Mutations in a minibinder against a Microterricola SseB-domain protein

The target is the SseB protein N-terminal domain-containing protein from Microterricola.

Target sequence: MSAARPATALERAIARAQQGSISPVTLLWTLSASEIVLLGMEKPPAGALPSSPFLLEDGAKTLLALFTHEDRAQPFLEANPATAPVSGMTVLTRLPDGLGIIVNPGSRLGCEIPAASISEFVEELLSTVIEGSDHAARADAHAVGLRPRIASPCTAQLV

Starting binder: MSKFELLEEILKKYIEYGKLFIEGDKVIFILSESFGGKKVVLSFKNKKDRKSFEEFYKIYKED

A model of the two together, with the target as the first chain:
Amino acid sequence: MSAARPATALERAIARAQQGSISPVTLLWTLSASEIVLLGMEKPPAGALPSSPFLLEDGAKTLLALFTHEDRAQPFLEANPATAPVSGMTVLTRLPDGLGIIVNPGSRLGCEIPAASISEFVEELLSTVIEGSDHAARADAHAVGLRPRIASPCTAQLV
Amino acid sequence: MSKFELLEEILKKYIEYGKLFIEGDKVIFILSESFGGKKVVLSFKNKKDRKSFEEFYKIYKED
Repeated sequence: MSAARPATALERAIARAQQGSISPVTLLWTLSASEIVLLGMEKPPAGALPSSPFLLEDGAKTLLALFTHEDRAQPFLEANPATAPVSGMTVLTRLPDGLGIIVNPGSRLGCEIPAASISEFVEELLSTVIEGSDHAARADAHAVGLRPRIASPCTAQLV
Repeated sequence: MSKFELLEEILKKYIEYGKLFIEGDKVIFILSESFGGKKVVLSFKNKKDRKSFEEFYKIYKED
């Protein structure tokens, strides 16, 4: 094992994306399945986005900084003292329009994700159809109390 | 529960504790028997989108 190896699944995906060996959609799926770290000025409630998150300005664009794990965030803690573990799905689906993402700024295992790519991925999430004889138990509990809505597998399908 | 929350739960639970099978533009997750053997199907718009998901799954399962 090399000391330079990626430390997380998301870092592995970033390394492959840097080499052009996977698609941006593959990277975004990996991000959506990952727990990541945001920085800000004040600690938010557990699982919530910071209200004043660490942002980077690069010319005309503004990027939300996020980190694959806490070690990557260390150089920025003095100016952004609050850390917030958040799911990648939450970040991608609650990101303000027009905001891009920069993952691991200052690291070799970093990348930029344009706002347009994020918007396209969210549309793909909406178009993915989910079917199961038994959905995740928590989701089923929230939808239960009715006849199985077998005819409703398409209600979340959007373009 | 929103679709995004449902997808997140599926990704966290089934990727870690399940096995993936491919059928056309669909991904089929089956949980291990110790988790009840439950099944969830994700259907993608096309084969390209399914392949991107398959690539992600392989990356996530690497040691």

All structures and binding effects described here are predicted by computation rather than measured in a laboratory.

1. In this binder, isoleucine in place of Leu6 with lysine in place of Glu9 leaves predicted binding about the same. In the binder's first helix, Leu6 rests against target Ile130 and Ala139, whereas isoleucine only grazes Ile130. Neither residue at position 9 makes lasting contact. The starting design remains the running best.

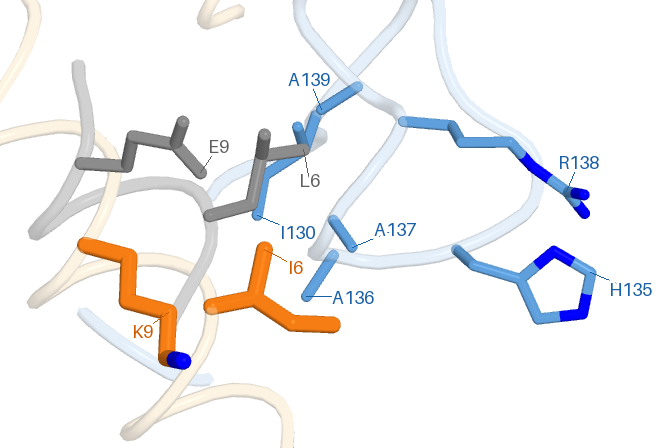
Isoleucine in place of Leu6 and lysine in place of Glu9, with old side chains gray, new ones orange and target residues, including Ile130 and Ala139, blue. Each close-up shows one of several predicted models, with close polar atoms joined by dashes; the description keeps to bonds found in a majority of the models.

2. In this model, phenylalanine in place of Lys3 with threonine in place of Glu55 appears to leave binding no better or worse. Phenylalanine gives up lysine's hydrogen bonds to the target backbone at Leu125, Leu126 and Thr128, but lies against those residues and Ile130. In the second helix, threonine touches target Thr26 without glutamate's hydrogen bond. Added nonpolar contact may offset these losses. Neither mutation is kept.

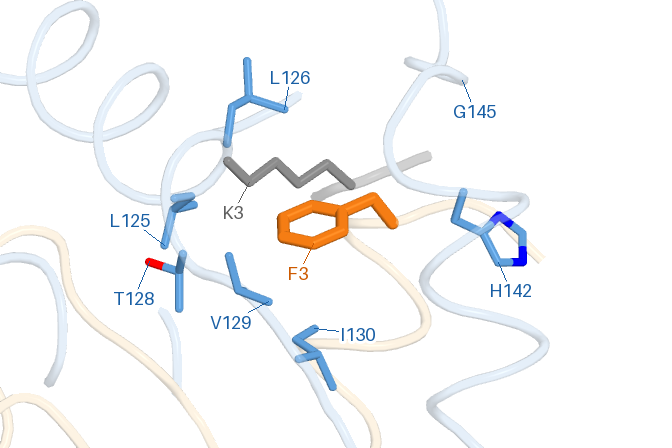
Phenylalanine in place of Lys3, with target Leu125, Leu126, Thr128 and Ile130.

3. Between the running best and a variant with leucine in place of Phe4 and aspartate in place of Glu62, the better predicted binder is the running best, by far. Leucine keeps target Thr93, Leu125 and Leu126 but misses Met89 and Val122. Aspartate retains the salt bridge to target Arg16 but loses Arg12, and the binder shifts. Shorter reach at either position could be responsible.

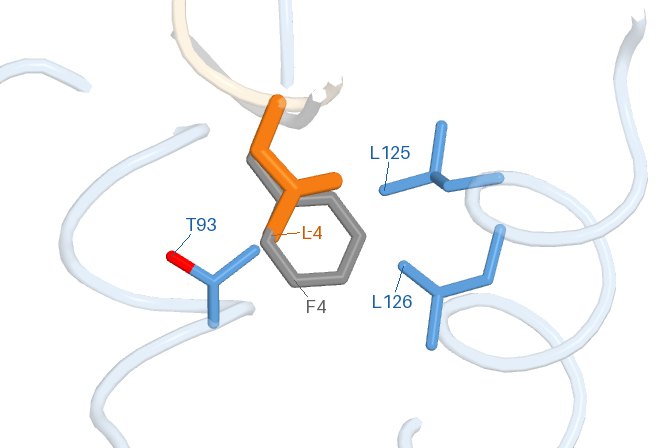
Leucine in place of Phe4 near target Thr93, Leu125 and Leu126, with the old binder overlaid on the new pose.

4. Note that leucine in place of Phe53 is expected to weaken the complex greatly. This second-helix phenylalanine sits against target Trp29, and the variant cannot be placed reliably on the target. Since leucine is also hydrophobic, the broad aromatic ring is probably what matters.

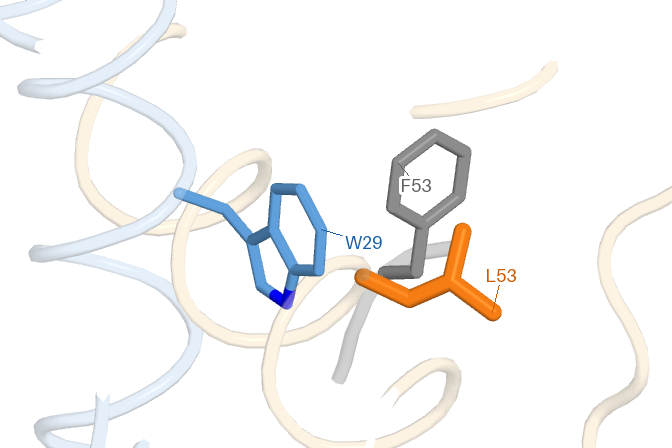
Leucine in place of Phe53 beside target Trp29, with the variant overlaid on the earlier pose.

5. In this binder, phenylalanine in place of Leu11, leucine in place of Lys39 and valine in place of Phe53 sharply reduce predicted binding. Beforehand, Leu11 meets target Trp29 and Ala33, and Lys39 brushes target Gly132. Afterwards, no dependable binding arrangement emerges. Round 4 suggests that losing the Phe53 ring could suffice.

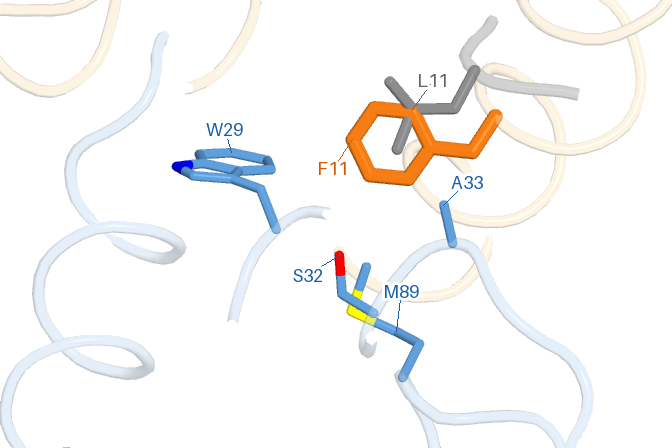
Phenylalanine in place of Leu11, with target Trp29, Ser32, Ala33 and Met89.

6. In this model, tyrosine in place of Leu6 with glutamine in place of Ile59 appears to make binding worse. Tyrosine keeps target Ile130 and trades Ala139 for His135. Ile59 nestles among target Ala13, Arg16 and Ile22, while glutamine hydrogen-bonds to Arg16 and Thr30 and touches Ile22 and Thr26 in a shifted pose. That patch may prefer a nonpolar partner, though either mutation could carry the cost.

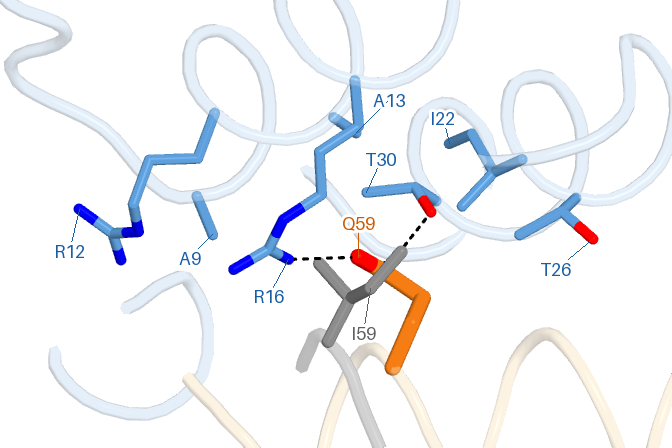
Glutamine in place of Ile59, with target Ala13, Arg16, Ile22, Thr26 and Thr30.

7. Between the running best and a variant with aspartate in place of Glu8, isoleucine in place of Val41 and asparagine in place of Asp63, the better predicted binder is the variant. Asp8 still hydrogen-bonds to target Ser87 and touches Met89, Ile41 preserves backbone pairing with target Glu131, and position 63 remains without stable contact. However, the binder moves, and its Lys12 now meets target Ala33 and hydrogen-bonds to Ser87 and the Ser32 backbone, which may explain the gain. All three mutations are carried forward.

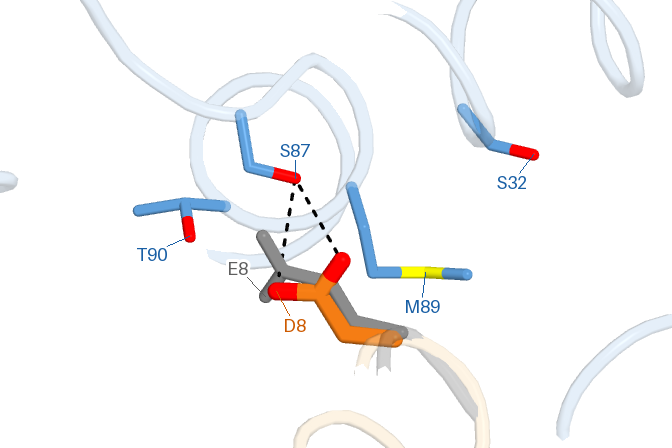
Aspartate in place of Glu8 near target Ser87 and Met89, with the old binder overlaid on the new pose.

8. Note that serine in place of Glu33, valine in place of Leu42 and threonine in place of Phe44 are expected to weaken the complex severely. Position 33 has no settled target partner either way. In the binder's third strand, position 42 moves from target Ile130 to Thr128. Just beyond it, Phe44 covers target Trp29 and Thr128, but threonine merely skims Ser127 and Thr128. Lost hydrophobic bulk is a plausible cause.

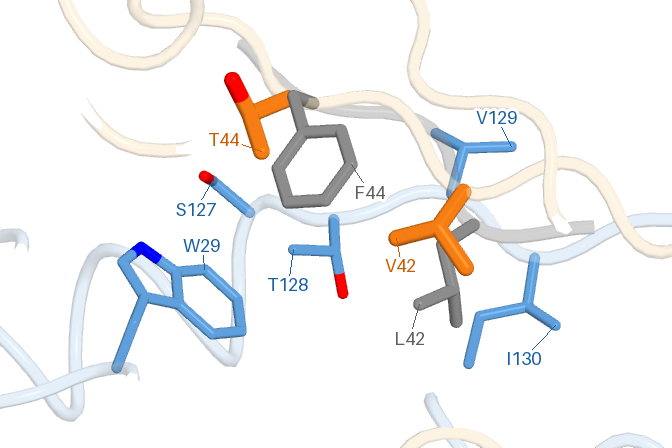
Threonine in place of Phe44 and valine in place of Leu42, with target Trp29, Thr128 and Ile130.

9. In this binder, tyrosine in place of Leu6 with threonine in place of Phe53 greatly reduces computed binding. The pose changes, with position 6 leaving target Ile130 and position 53 leaving target Trp29. Small, polar threonine seems a poor substitute for the ring, although tyrosine may contribute.

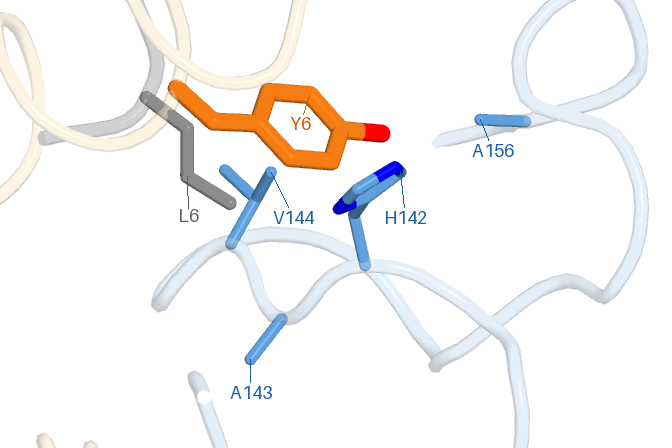
Tyrosine in place of Leu6 with target His142, Ala143 and Val144, the old binder overlaid on the new pose.

10. In this model, aspartate in place of Glu33 appears to make little difference to binding, despite a shifted pose. This binder loop keeps its charge, and neither side chain consistently reaches the target. Glu33 stays.

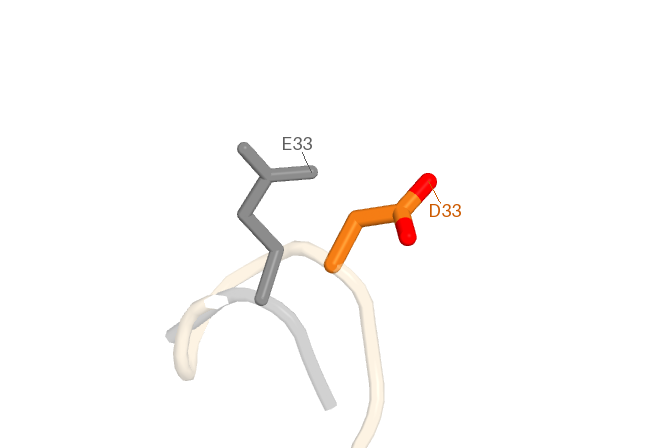
Aspartate in place of Glu33, with the old binder overlaid on the new pose and no target residue near enough to draw.

11. Between the running best and a variant with arginine in place of Lys12, the better predicted binder is the running best. Arginine forfeits lysine's hydrogen bonds to target Ser32 and Ser87 and its contact with Ala33, only grazing Glu35 and Ser87. Positive charge alone seems insufficient, and lysine's compact amino group may fit better than a broad guanidinium.

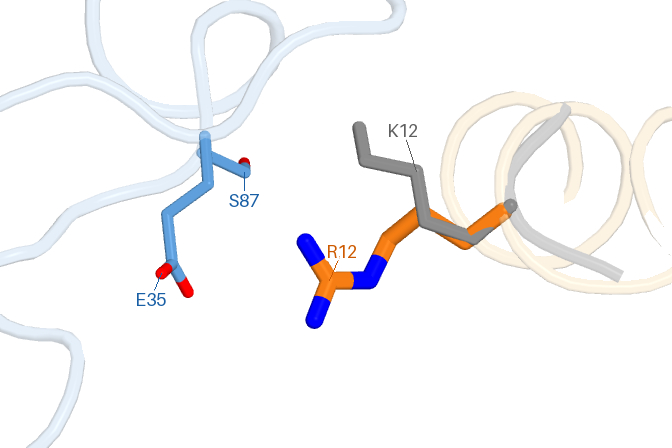
Arginine in place of Lys12 near target Glu35 and Ser87, with the old binder overlaid on the new pose.

12. Note that glycine in place of Lys3 is expected to weaken the complex greatly. The hydrogen bonds to the target backbone disappear, along with packing against target Leu126 and Ile130, leaving a faint touch on Thr155. Unlike phenylalanine in round 2, glycine offers no compensating surface, and it may also loosen the helix.

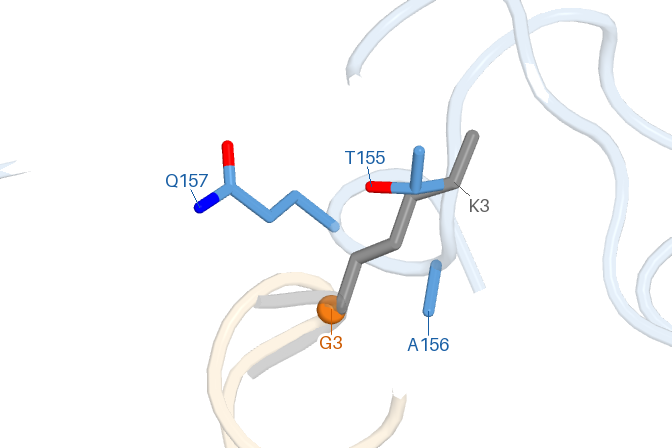
Glycine in place of Lys3 with target Thr155, Ala156 and Gln157, the old binder overlaid on the new pose.

13. In this binder, valine in place of Ile15 boosts predicted binding. Neither side chain at this first-helix position holds a target contact, so although the binder resettles, the contacts do not explain the gain. Val15 joins the running best.

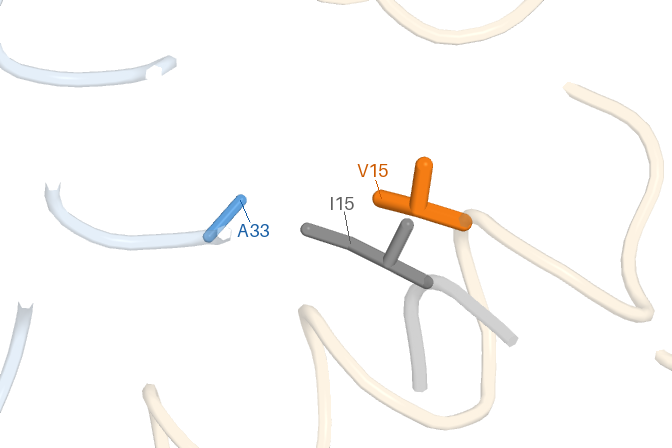
Valine in place of Ile15, with target Ala33.

14. In this model, glutamate in place of Leu6 with leucine in place of Phe29 appears to improve binding. Glutamate still leans on target Ile130, presumably through its methylene groups, while position 29, in the second strand, remains off the interface. Binder Leu42 gains contact with target Thr128. Neither mutation can be credited alone, and both are carried forward.

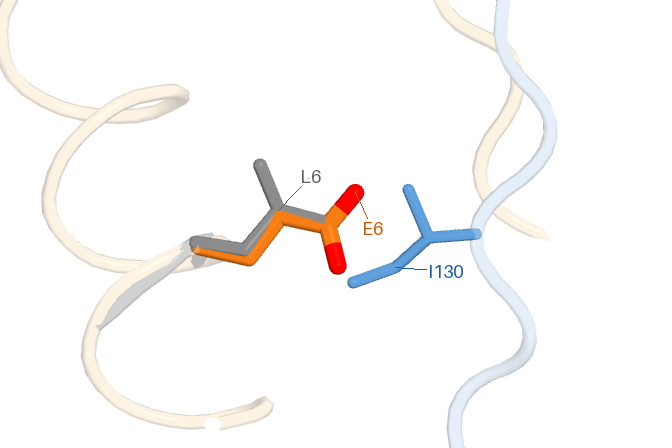
Glutamate in place of Leu6 beside target Ile130, with the old binder overlaid on the new pose.

15. Between the running best and a variant with leucine in place of Phe4 and aspartate in place of Glu23, the better predicted binder is the running best. Position 23 makes no lasting target contact, and leucine again falls short of target Val122. A new salt bridge from binder Lys26 to target Glu131 does not make up the difference. With round 3, this suggests that the hydrophobic patch suits phenylalanine's longer reach.

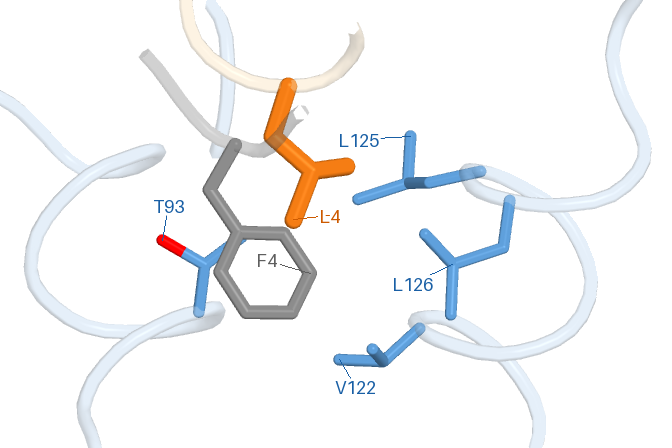
Leucine in place of Phe4, with target Thr93, Val122, Leu125 and Leu126.

16. Note that asparagine in place of Lys3 with phenylalanine in place of Leu11 is expected to weaken the complex. Asparagine still hydrogen-bonds to the target backbone but lacks lysine's packing against target Leu126 and Ile130. Phe11 adds contact with target Met89, while binder Asp8 loses both Met89 and Ser87. A short side chain at position 3, crowding at position 11, or both could be responsible.

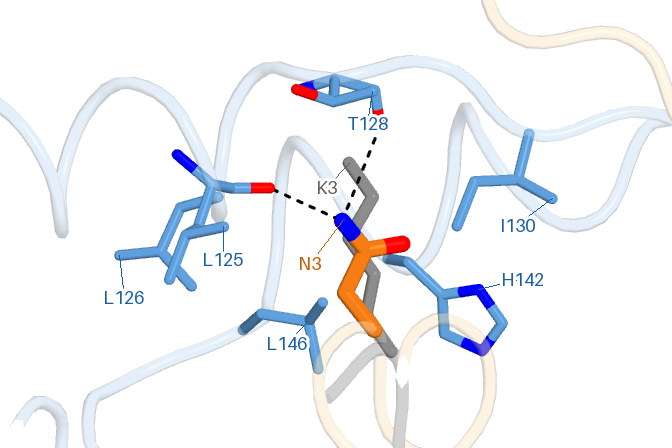
Asparagine in place of Lys3 near target Leu125, Thr128 and Leu146, with the old binder overlaid on the new pose.

17. In this binder, aspartate in place of Leu31 sharply reduces modelled binding. This loop position has no steady target partner before or after, yet the pose changes: binder Lys3 and Glu6 leave target Ile130, and Lys3 loses its hydrogen bond to target Thr128. The new charge may disturb the binder's own packing.

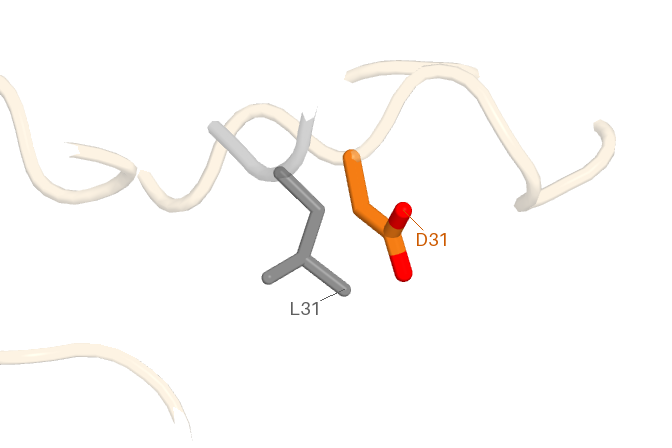
Aspartate in place of Leu31, with the old binder overlaid on the new pose and no target residue near enough to draw.

18. In this model, tyrosine in place of Phe21 with phenylalanine in place of Lys26 appears to leave binding much as it is. These strand positions offer the target little, and only the glancing contact of Lys26 with target Glu131 is lost. Neither mutation is kept.

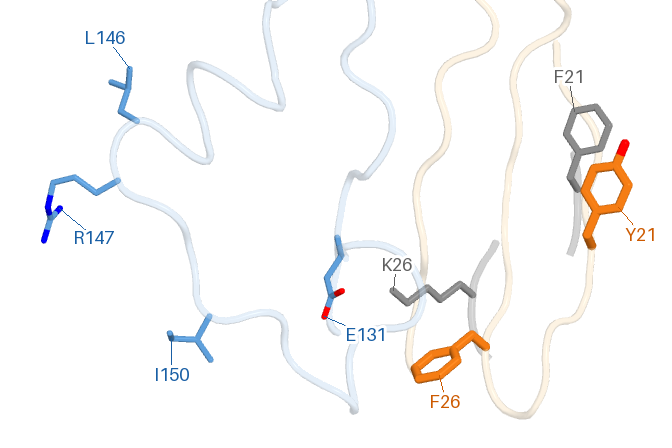
Tyrosine in place of Phe21 and phenylalanine in place of Lys26, with target Glu131, Leu146, Arg147 and Ile150.

The best design overall comes from round 14 and carries Glu6, Asp8, Val15, Leu29, Ile41 and Asn63. It is predicted to bind far better than the starting binder, with a confidently modelled interface.

Final binder: MSKFEELDEILKKYVEYGKLFIEGDKVILILSESFGGKKVILSFKNKKDRKSFEEFYKIYKEN

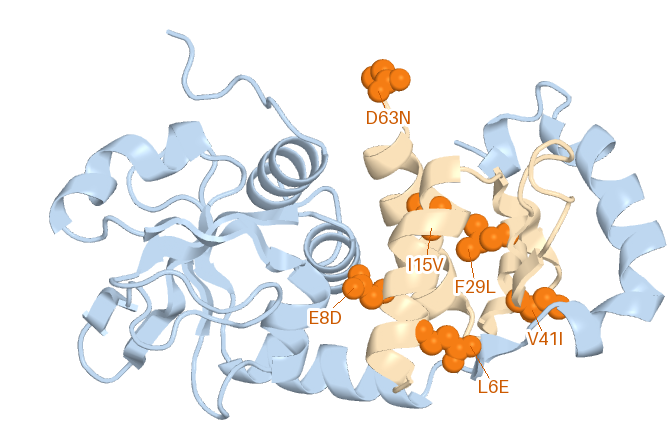
The whole final complex, with the target pale blue, the binder pale orange and side chains that differ from the start as orange spheres.

The predictions favor a binder that covers two largely hydrophobic regions of the target. Around target Trp29 and Ala33, the clearest preference is for an aromatic ring at binder position 53, accompanied by Leu11, Phe56 and Tyr60. Along target Val122 to Ile130, they favor phenylalanine at binder position 4 and a side chain at position 3 large enough to pack, such as lysine or phenylalanine. Binder residues 41 and 43 pair with the backbone of the target strand, beside bulky Leu42 and Phe44.

Elsewhere, the favored binder offers Asp8 and Lys12 to target Ser87, nonpolar Ile59 to target Ala13 and Ile22, and Glu62 to target Arg12 and Arg16. The evidence for binder positions 4, 8, 42, 44, 59 and 62 comes only from combined mutations. The changes most clearly disfavored in the binder are removal of the ring at 53, glycine at 3, arginine at 12 and aspartate at 31. That aspartate, like the predicted gain from Val15, suggests that residues without direct target contact also help to shape the fit.